# Designing a minibinder for a plasmid-related protein from Bacillales

Target sequence: MISAFCRQYPIKHIKNKHAAIFAAYHRDIPNIISNPDYVGQNPKEPSSIELYKFLTDHLLVAIKLDPSGYLYLSSFYDLHNGSDKIKKRLRTGRIVPFSSI

Starting binder: MLKEIFKKIVEYEKKLKKLVKELKKAKSPKERRRLIREILQALGVFLFLLFQFIEYIEENGLNEKEIKEVLKEIPGDEKEYFEALIKGYKEI

In silico complex, binder last:
Amino acid sequence: MISAFCRQYPIKHIKNKHAAIFAAYHRDIPNIISNPDYVGQNPKEPSSIELYKFLTDHLLVAIKLDPSGYLYLSSFYDLHNGSDKIKKRLRTGRIVPFSSI
Amino acid sequence: MLKEIFKKIVEYEKKLKKLVKELKKAKSPKERRRLIREILQALGVFLFLLFQFIEYIEENGLNEKEIKEVLKEIPGDEKEYFEALIKGYKEI
Repeated sequence: MISAFCRQYPIKHIKNKHAAIFAAYHRDIPNIISNPDYVGQNPKEPSSIELYKFLTDHLLVAIKLDPSGYLYLSSFYDLHNGSDKIKKRLRTGRIVPFSSI
Repeated sequence: MLKEIFKKIVEYEKKLKKLVKELKKAKSPKERRRLIREILQALGVFLFLLFQFIEYIEENGLNEKEIKEVLKEIPGDEKEYFEALIKGYKEI
């Protein structure tokens, strides 16, 4: 069974909504997922894992575990005001350094 | 080279399915964090291999006949999914 990561709908949605970020960074997605700076959960979506990586821009990849057991890419975008947001999310415990897990 | 990429893709897809099943059963926070790390690492490798495969198709201008030839080594129950994925990726 192949991962839902390659299903057209999630990729098409991300490409349409964040075209410039997708064009610049989509080849970095594997590295962002396997070697992020920070990892956390969106408190509004606890089945979702957030992966944070600084690559000139502050990038965020969100991965969701589907109820049927598939993993899929649900979001990919640059975090506006990323330095400030990351500081805040570290203070609240929403994210932690990837090295701490 | 392309055959090796396919073998690895299938290997990592099976590994991810197993790890996700283990995560659903895991209760301790330490075990869950370990499984999450392993899942993320395996997923990164899986996507890297998938992107390498797609780049090969694009760089060499493979047509549908050539793609089907490359896909012959995929087990039948996954072949149709790969064909749909590649077709959908080309339309993007």

Every structure and binding outcome here is computed, and none has been measured.

## Helix 1 and the middle of helix 2

What does K24H+F51L do to the starting binder? Its K24, on helix 1, hydrogen-bonds to the backbone of target P67, and its F51, on helix 2, rests on target P30.

Prediction: The variant is neutral, and the start remains the running best. The binder shifts, with H24 bonding to the backbone of target L65 and L51 meeting target R27. The new contacts may simply offset the old.

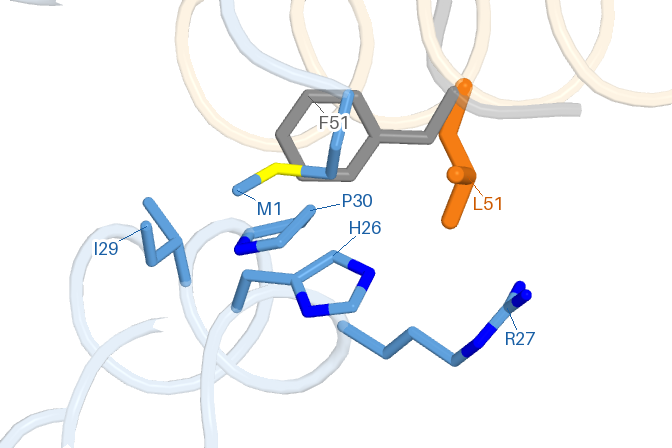
F51L near target R27 and P30, with the old side chain in gray, the new one in orange and target residues in blue. Here and below, any dashes link polar atoms that lie close in one sampled model; the text follows the consensus of the predictions, so the two can differ.

How does R32I+L43Y compare? Both sit on helix 2, where R32 has no stable partner and L43 lies against target F5, I33 and I63.

Prediction: The variant is a better predicted binder and becomes the running best. Y43 keeps target I33 and I63, adds L71 and Y72, and hydrogen-bonds to the backbone of L73. Tyrosine probably suits this site by pairing a broad nonpolar ring with a polar tip. I32 makes no lasting contact, though its share is not tested separately.

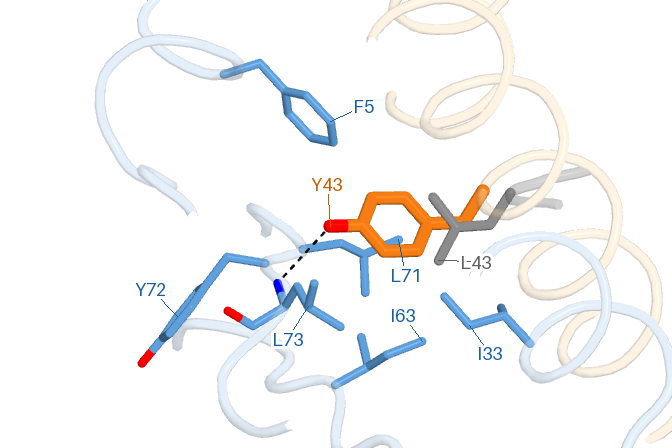
L43Y among target I33, I63, L71, Y72 and L73.

What about V20I+A26S? V20, on helix 1, touches target L65, while A26 sits in a loop without a regular partner.

Prediction: The result is level with the running best, so neither swap is kept. I20 reaches target L71 as well as L65, and S26 stays unengaged. The extra methylene seems to add little.

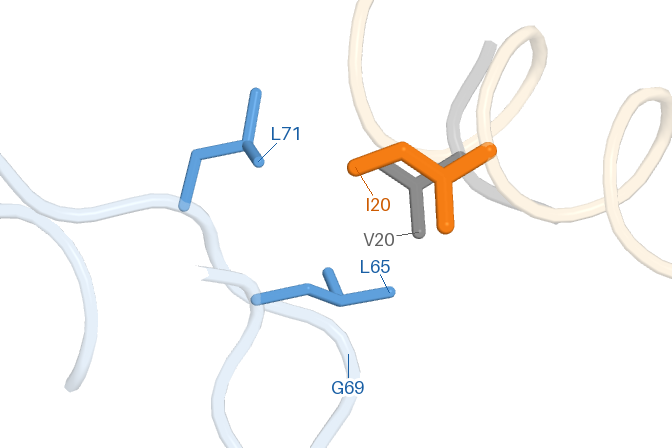
V20I beside target L65, G69 and L71.

What follows from Y43F+F46K? Y43 holds the nonpolar site and the bond to target L73, and nearby F46 has no consistent contact.

Prediction: The variant scores below the running best. F43 keeps the nonpolar contacts but has no hydroxyl for the bond, K46 only grazes target Q8 and L71, and the binder moves. The missing bond is a plausible cause, although the new charge could also contribute.

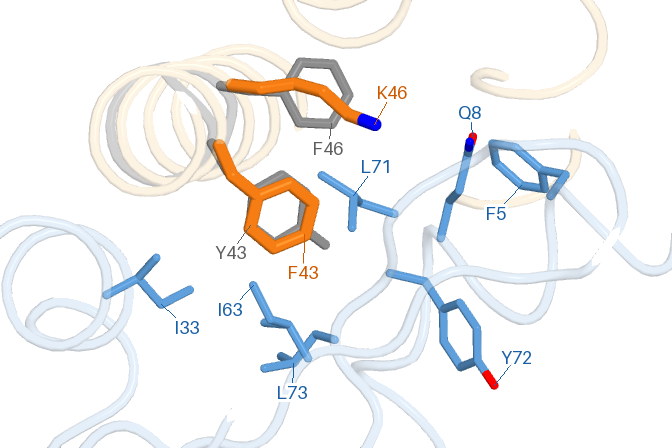
Y43F+F46K near target Q8, I33, L71 and L73.

How does F46W+E80A fare? F46 is unengaged, and E80, on helix 4, just brushes target M1.

Prediction: The model sees no real change, and the running best stands. W46 reaches target C6 and A80 has no partner, while binder E91 loses a salt bridge to target K12. These peripheral changes may be minor or may cancel.

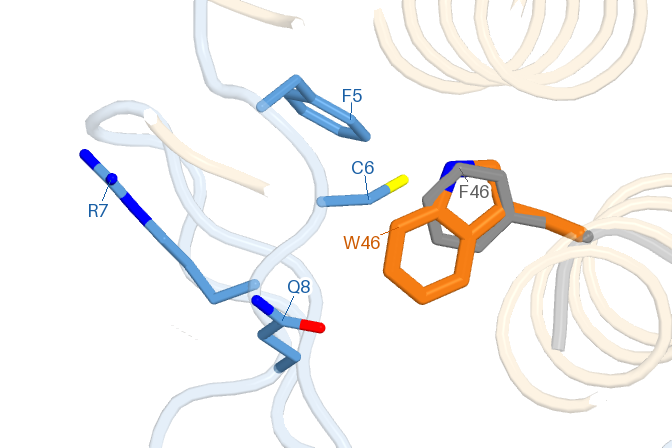
F46W beside target F5, C6, R7 and Q8.

And L47Y+E80A? L47, on helix 2, only skims target I29, P30 and I33, as E80 does target M1.

Prediction: This pair is also neutral and is set aside. Y47 bonds to the backbone of target Q8 and lies against I29, I33 and L73, but binder E13 and L16 leave target F5. The larger ring appears to trade contacts without a net gain.

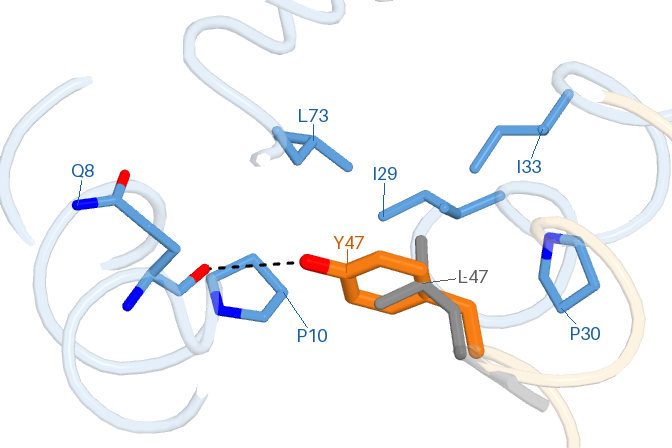
L47Y among target Q8, I29, I33 and L73.

## Helix 2 and the flanking helices

What happens with L16A+Y81L? L16, on helix 1, contacts target F5 and L71, and Y81, on helix 4, lightly touches target C6.

Prediction: By the model, the variant is less likely to bind. A16 reaches neither partner, L81 meets target I2, and the binder repositions. Shrinking both side chains may remove nonpolar support from the interface and from the binder's own fold.

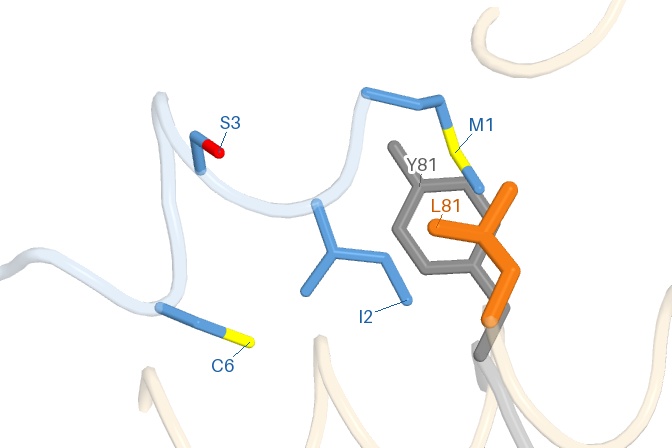
Y81L near target M1, I2, S3 and C6.

What is the effect of R37L+F51K, both on helix 2? R37 lies along target F98 and I101 and hydrogen-bonds to the I101 backbone. F51 covers target I29 and P30.

Prediction: The pair is strongly deleterious in the model. L37 keeps both neighbors but cannot make the bond, K51 leaves the nonpolar patch and hardly reaches target R27, and the binder shifts. Either the lost bond or a lysine near that arginine could be responsible.

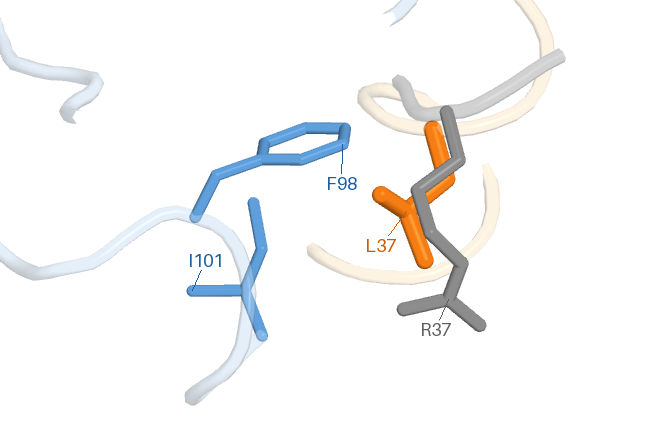
R37L against target F98 and I101.

Where does L47V+I92L land? L47 has only glancing contact with target I29, P30 and I33, and I92, at the binder's C-terminus, touches target I11.

Prediction: The variant scores above the running best and replaces it. In a shifted position, V47 settles on target I33, and L92 contacts both I11 and K12. The shorter valine may let helix 2 seat more comfortably, but the gain belongs to the pair.

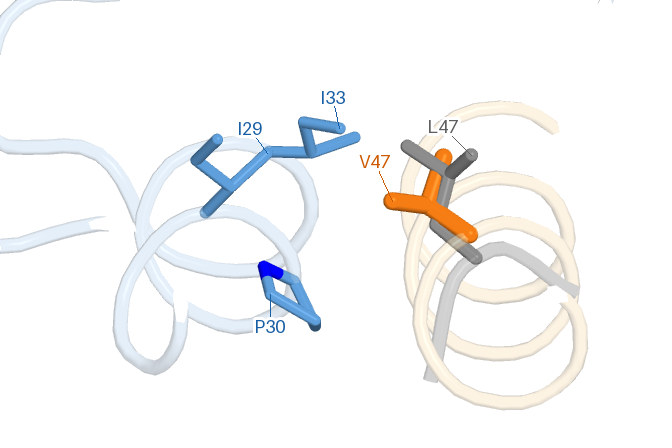
L47V beside target I29, P30 and I33.

What does V20Y+Y89I bring? V20 now sits on target L65 and L71, and Y89, on helix 4, scarcely meets target Y9.

Prediction: The variant is about as likely to bind as the running best, by the model, and is not adopted. Y20 exchanges target L71 for F5 while keeping L65, and I89 has no partner. Position 20 seems to accept hydrophobic side chains of quite different sizes.

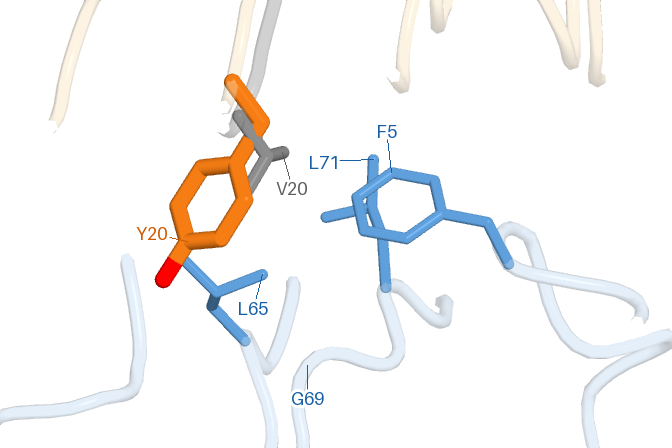
V20Y near target F5, L65 and L71.

How about E13R+L50R? E13, on helix 1, brushes target M1 and Y70, and L50, on helix 2, leans on target F5.

Prediction: This is a poorer predicted binder. R13 lies against target Y70, and R50 gives up F5 for a hydrogen bond to the backbone of Q8. That bond may not repay the loss of nonpolar contact, though both swaps also make the binder more positive.

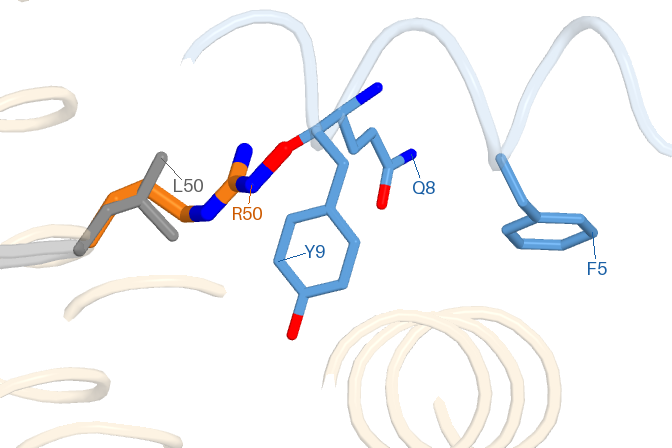
L50R near target F5, Q8 and Y9.

## Helix 2, from target F98 to target R27

What comes of L40Q+E55R? L40 nestles among target I33, L51 and F98, and E55 forms a salt bridge with target R27.

Prediction: The variant falls far below the running best. Q40 bonds to the backbone of target I33 and keeps F98 but loses L51, while R55 sits close to target R27. A polar amide in a hydrophobic pocket and repulsion between the arginines are both likely costs.

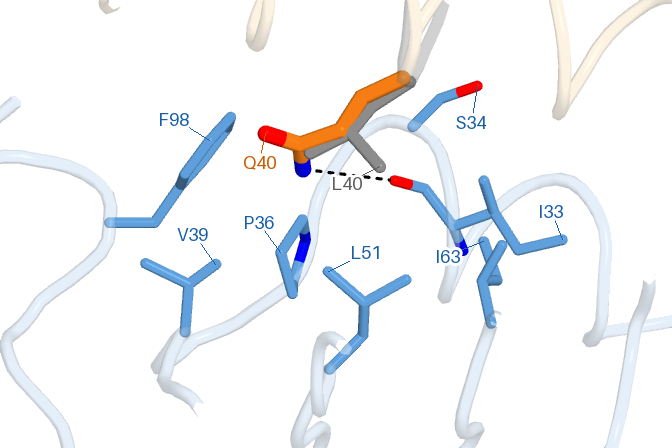
L40Q among target I33, L51 and F98.

How does F51L+E55D perform? F51 currently touches target I11, I29 and P30, and E55 pairs with target R27.

Prediction: The pair is predicted to be beneficial and becomes the running best. L51 keeps target P30, and D55 preserves the salt bridge. Binder Y43 gains a bond to the backbone of target Q8, and binder V47 moves from target I33 to Y9 and P30. Shorter side chains may allow a closer fit. Since F51L was neutral alongside K24H, its value may depend on its surroundings, or D55 may supply the gain.

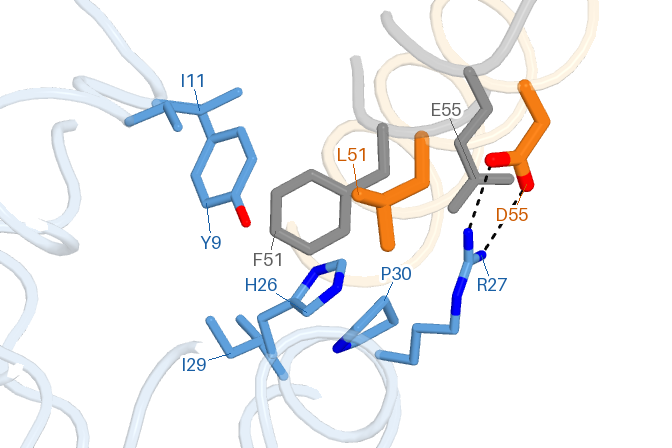
F51L+E55D near target R27, I29 and P30.

What does Y43N+I54L change? Y43 bonds to the backbones of target Q8 and L73 and contacts I33, I63, L71 and Y72. I54 touches target F5.

Prediction: The model finds this variant much less likely to bind. N43 retains only target I33, and L54 turns from F5 to I11. Asparagine is probably too short and polar to fill the tyrosine's site, though the second swap may add to the loss.

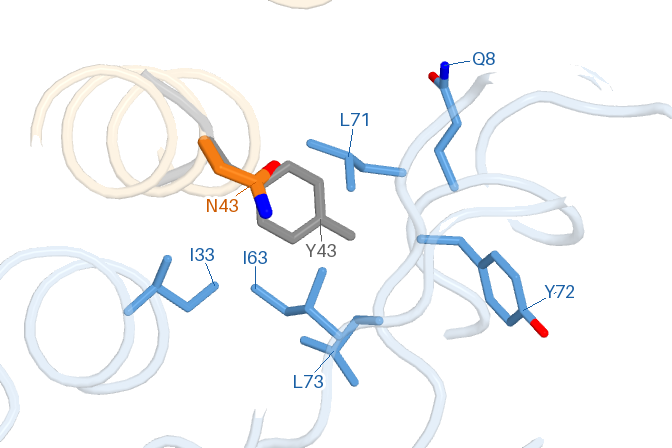
Y43N among target Q8, I33, I63, L71 and L73.

And R37M+D55I? R37 still bonds to the backbone of target I101 while lying on it and F98, and D55 bridges to target R27.

Prediction: A much poorer predicted binder results. M37 keeps the nonpolar contacts without the bond, I55 has no partner, and the binder slips. Removing polar anchors from both ends of helix 2 likely loosens its placement.

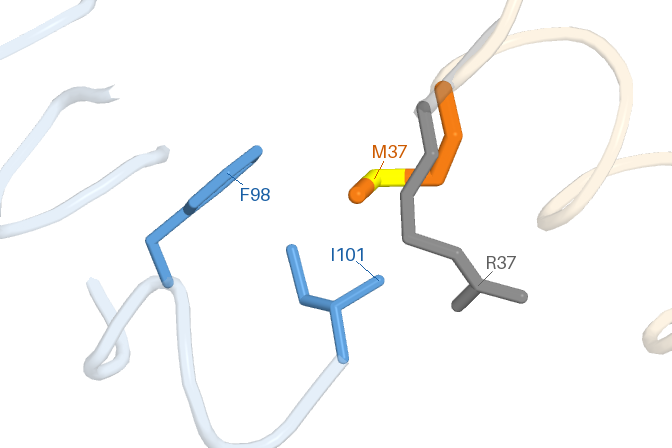
R37M beside target F98 and I101.

## Helices 2 and 4 near target F5

What is the outcome of L50F+Y89R? L50 now fits against target A4, F5 and Y9, and Y89 makes faint contact with target F5.

Prediction: The swaps are predicted to be highly deleterious. F50 keeps target F5 but trades A4 and Y9 for I11, R89 is unengaged, and binder F53 and I54 lose target F5. The ring may crowd a space that suits leucine, or R89 may unsettle helix 4.

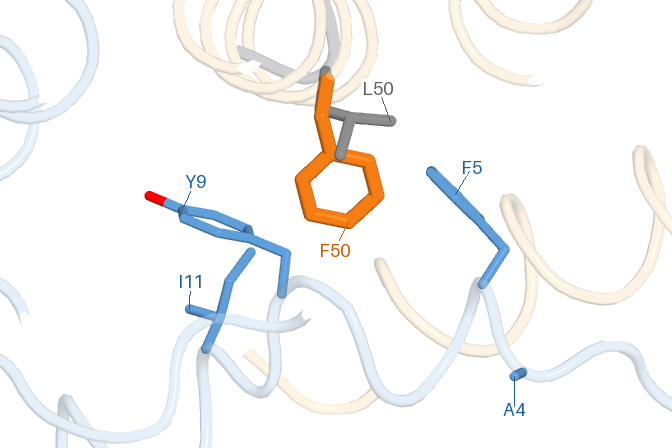
L50F near target A4, F5, Y9 and I11.

What about L50A+Y81V? L50 has those same partners, and Y81 rests on target M1.

Prediction: The variant scores far below the running best. Neither smaller residue holds a contact, the binder shifts, and its Y43 loses the bond to target Q8. Both swaps probably leave gaps against the target's N-terminal segment.

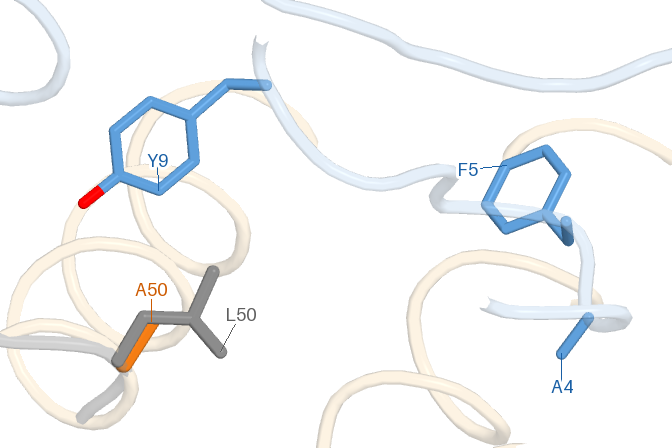
L50A beside target A4, F5 and Y9.

How does G44K+L85W turn out? G44, on helix 2, barely meets target P30 and I33, and L85, on helix 4, contacts target F5.

Prediction: Binding is far less likely, by the model. K44 presses on target P30 and S34, and W85 stays on F5. Meanwhile binder Y43, V47 and L50 lose target Q8, Y9 and F5, respectively. Added bulk at either position may pry neighboring contacts apart.

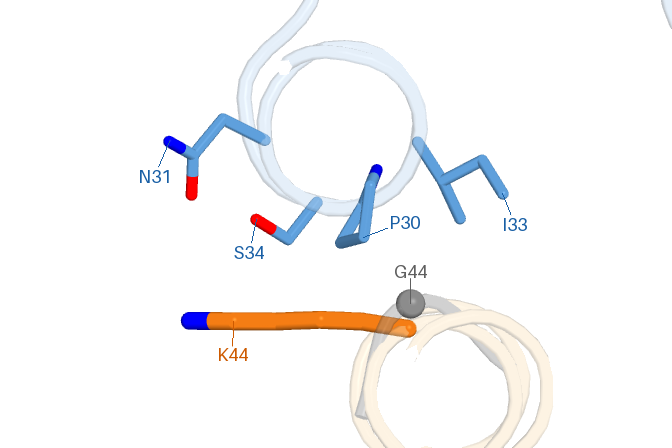
G44K near target P30, I33 and S34.

## The whole interface

The best design carries R32I+L43Y+L47V+F51L+E55D+I92L. It is a far better predicted binder than the start, and its interface is modelled with confidence.

Final binder: MLKEIFKKIVEYEKKLKKLVKELKKAKSPKEIRRLIREILQAYGVFVFLLLQFIDYIEENGLNEKEIKEVLKEIPGDEKEYFEALIKGYKEL

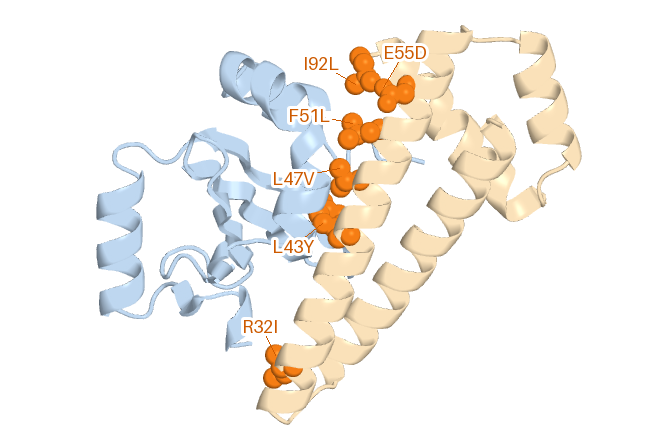
The final complex, with the target in pale blue, the binder in pale orange and the side chains that differ from the start as orange spheres.

## What the predictions favor for this target

Binder helix 2 carries most of the interface. The predictions favor tyrosine at 43, with its ring against target I33, I63, L71 and Y72 and hydrogen bonds to the backbones of Q8 and L73. Around it they favor aliphatic side chains: L40 in the pocket by target F98, V47 and L51 on target P30, and L50 against target A4, F5 and Y9. The ends of the helix favor charged anchors, with arginine at 37 for the backbone of target I101 and an acid at 55 for target R27.

At the edges, binder Y81, L85 and L92 cover target M1, F5 and I11, and binder position 20 tolerates valine, isoleucine or tyrosine.

The predictions discourage removing either anchor, placing positive charge near target R27, or putting a polar amide at binder position 40 or 43. They also disfavor adding bulk at 44 and 85 together, shrinking Y81, or replacing L50 with alanine, phenylalanine or arginine. Because every variant pairs two swaps, these preferences for single positions remain inferences.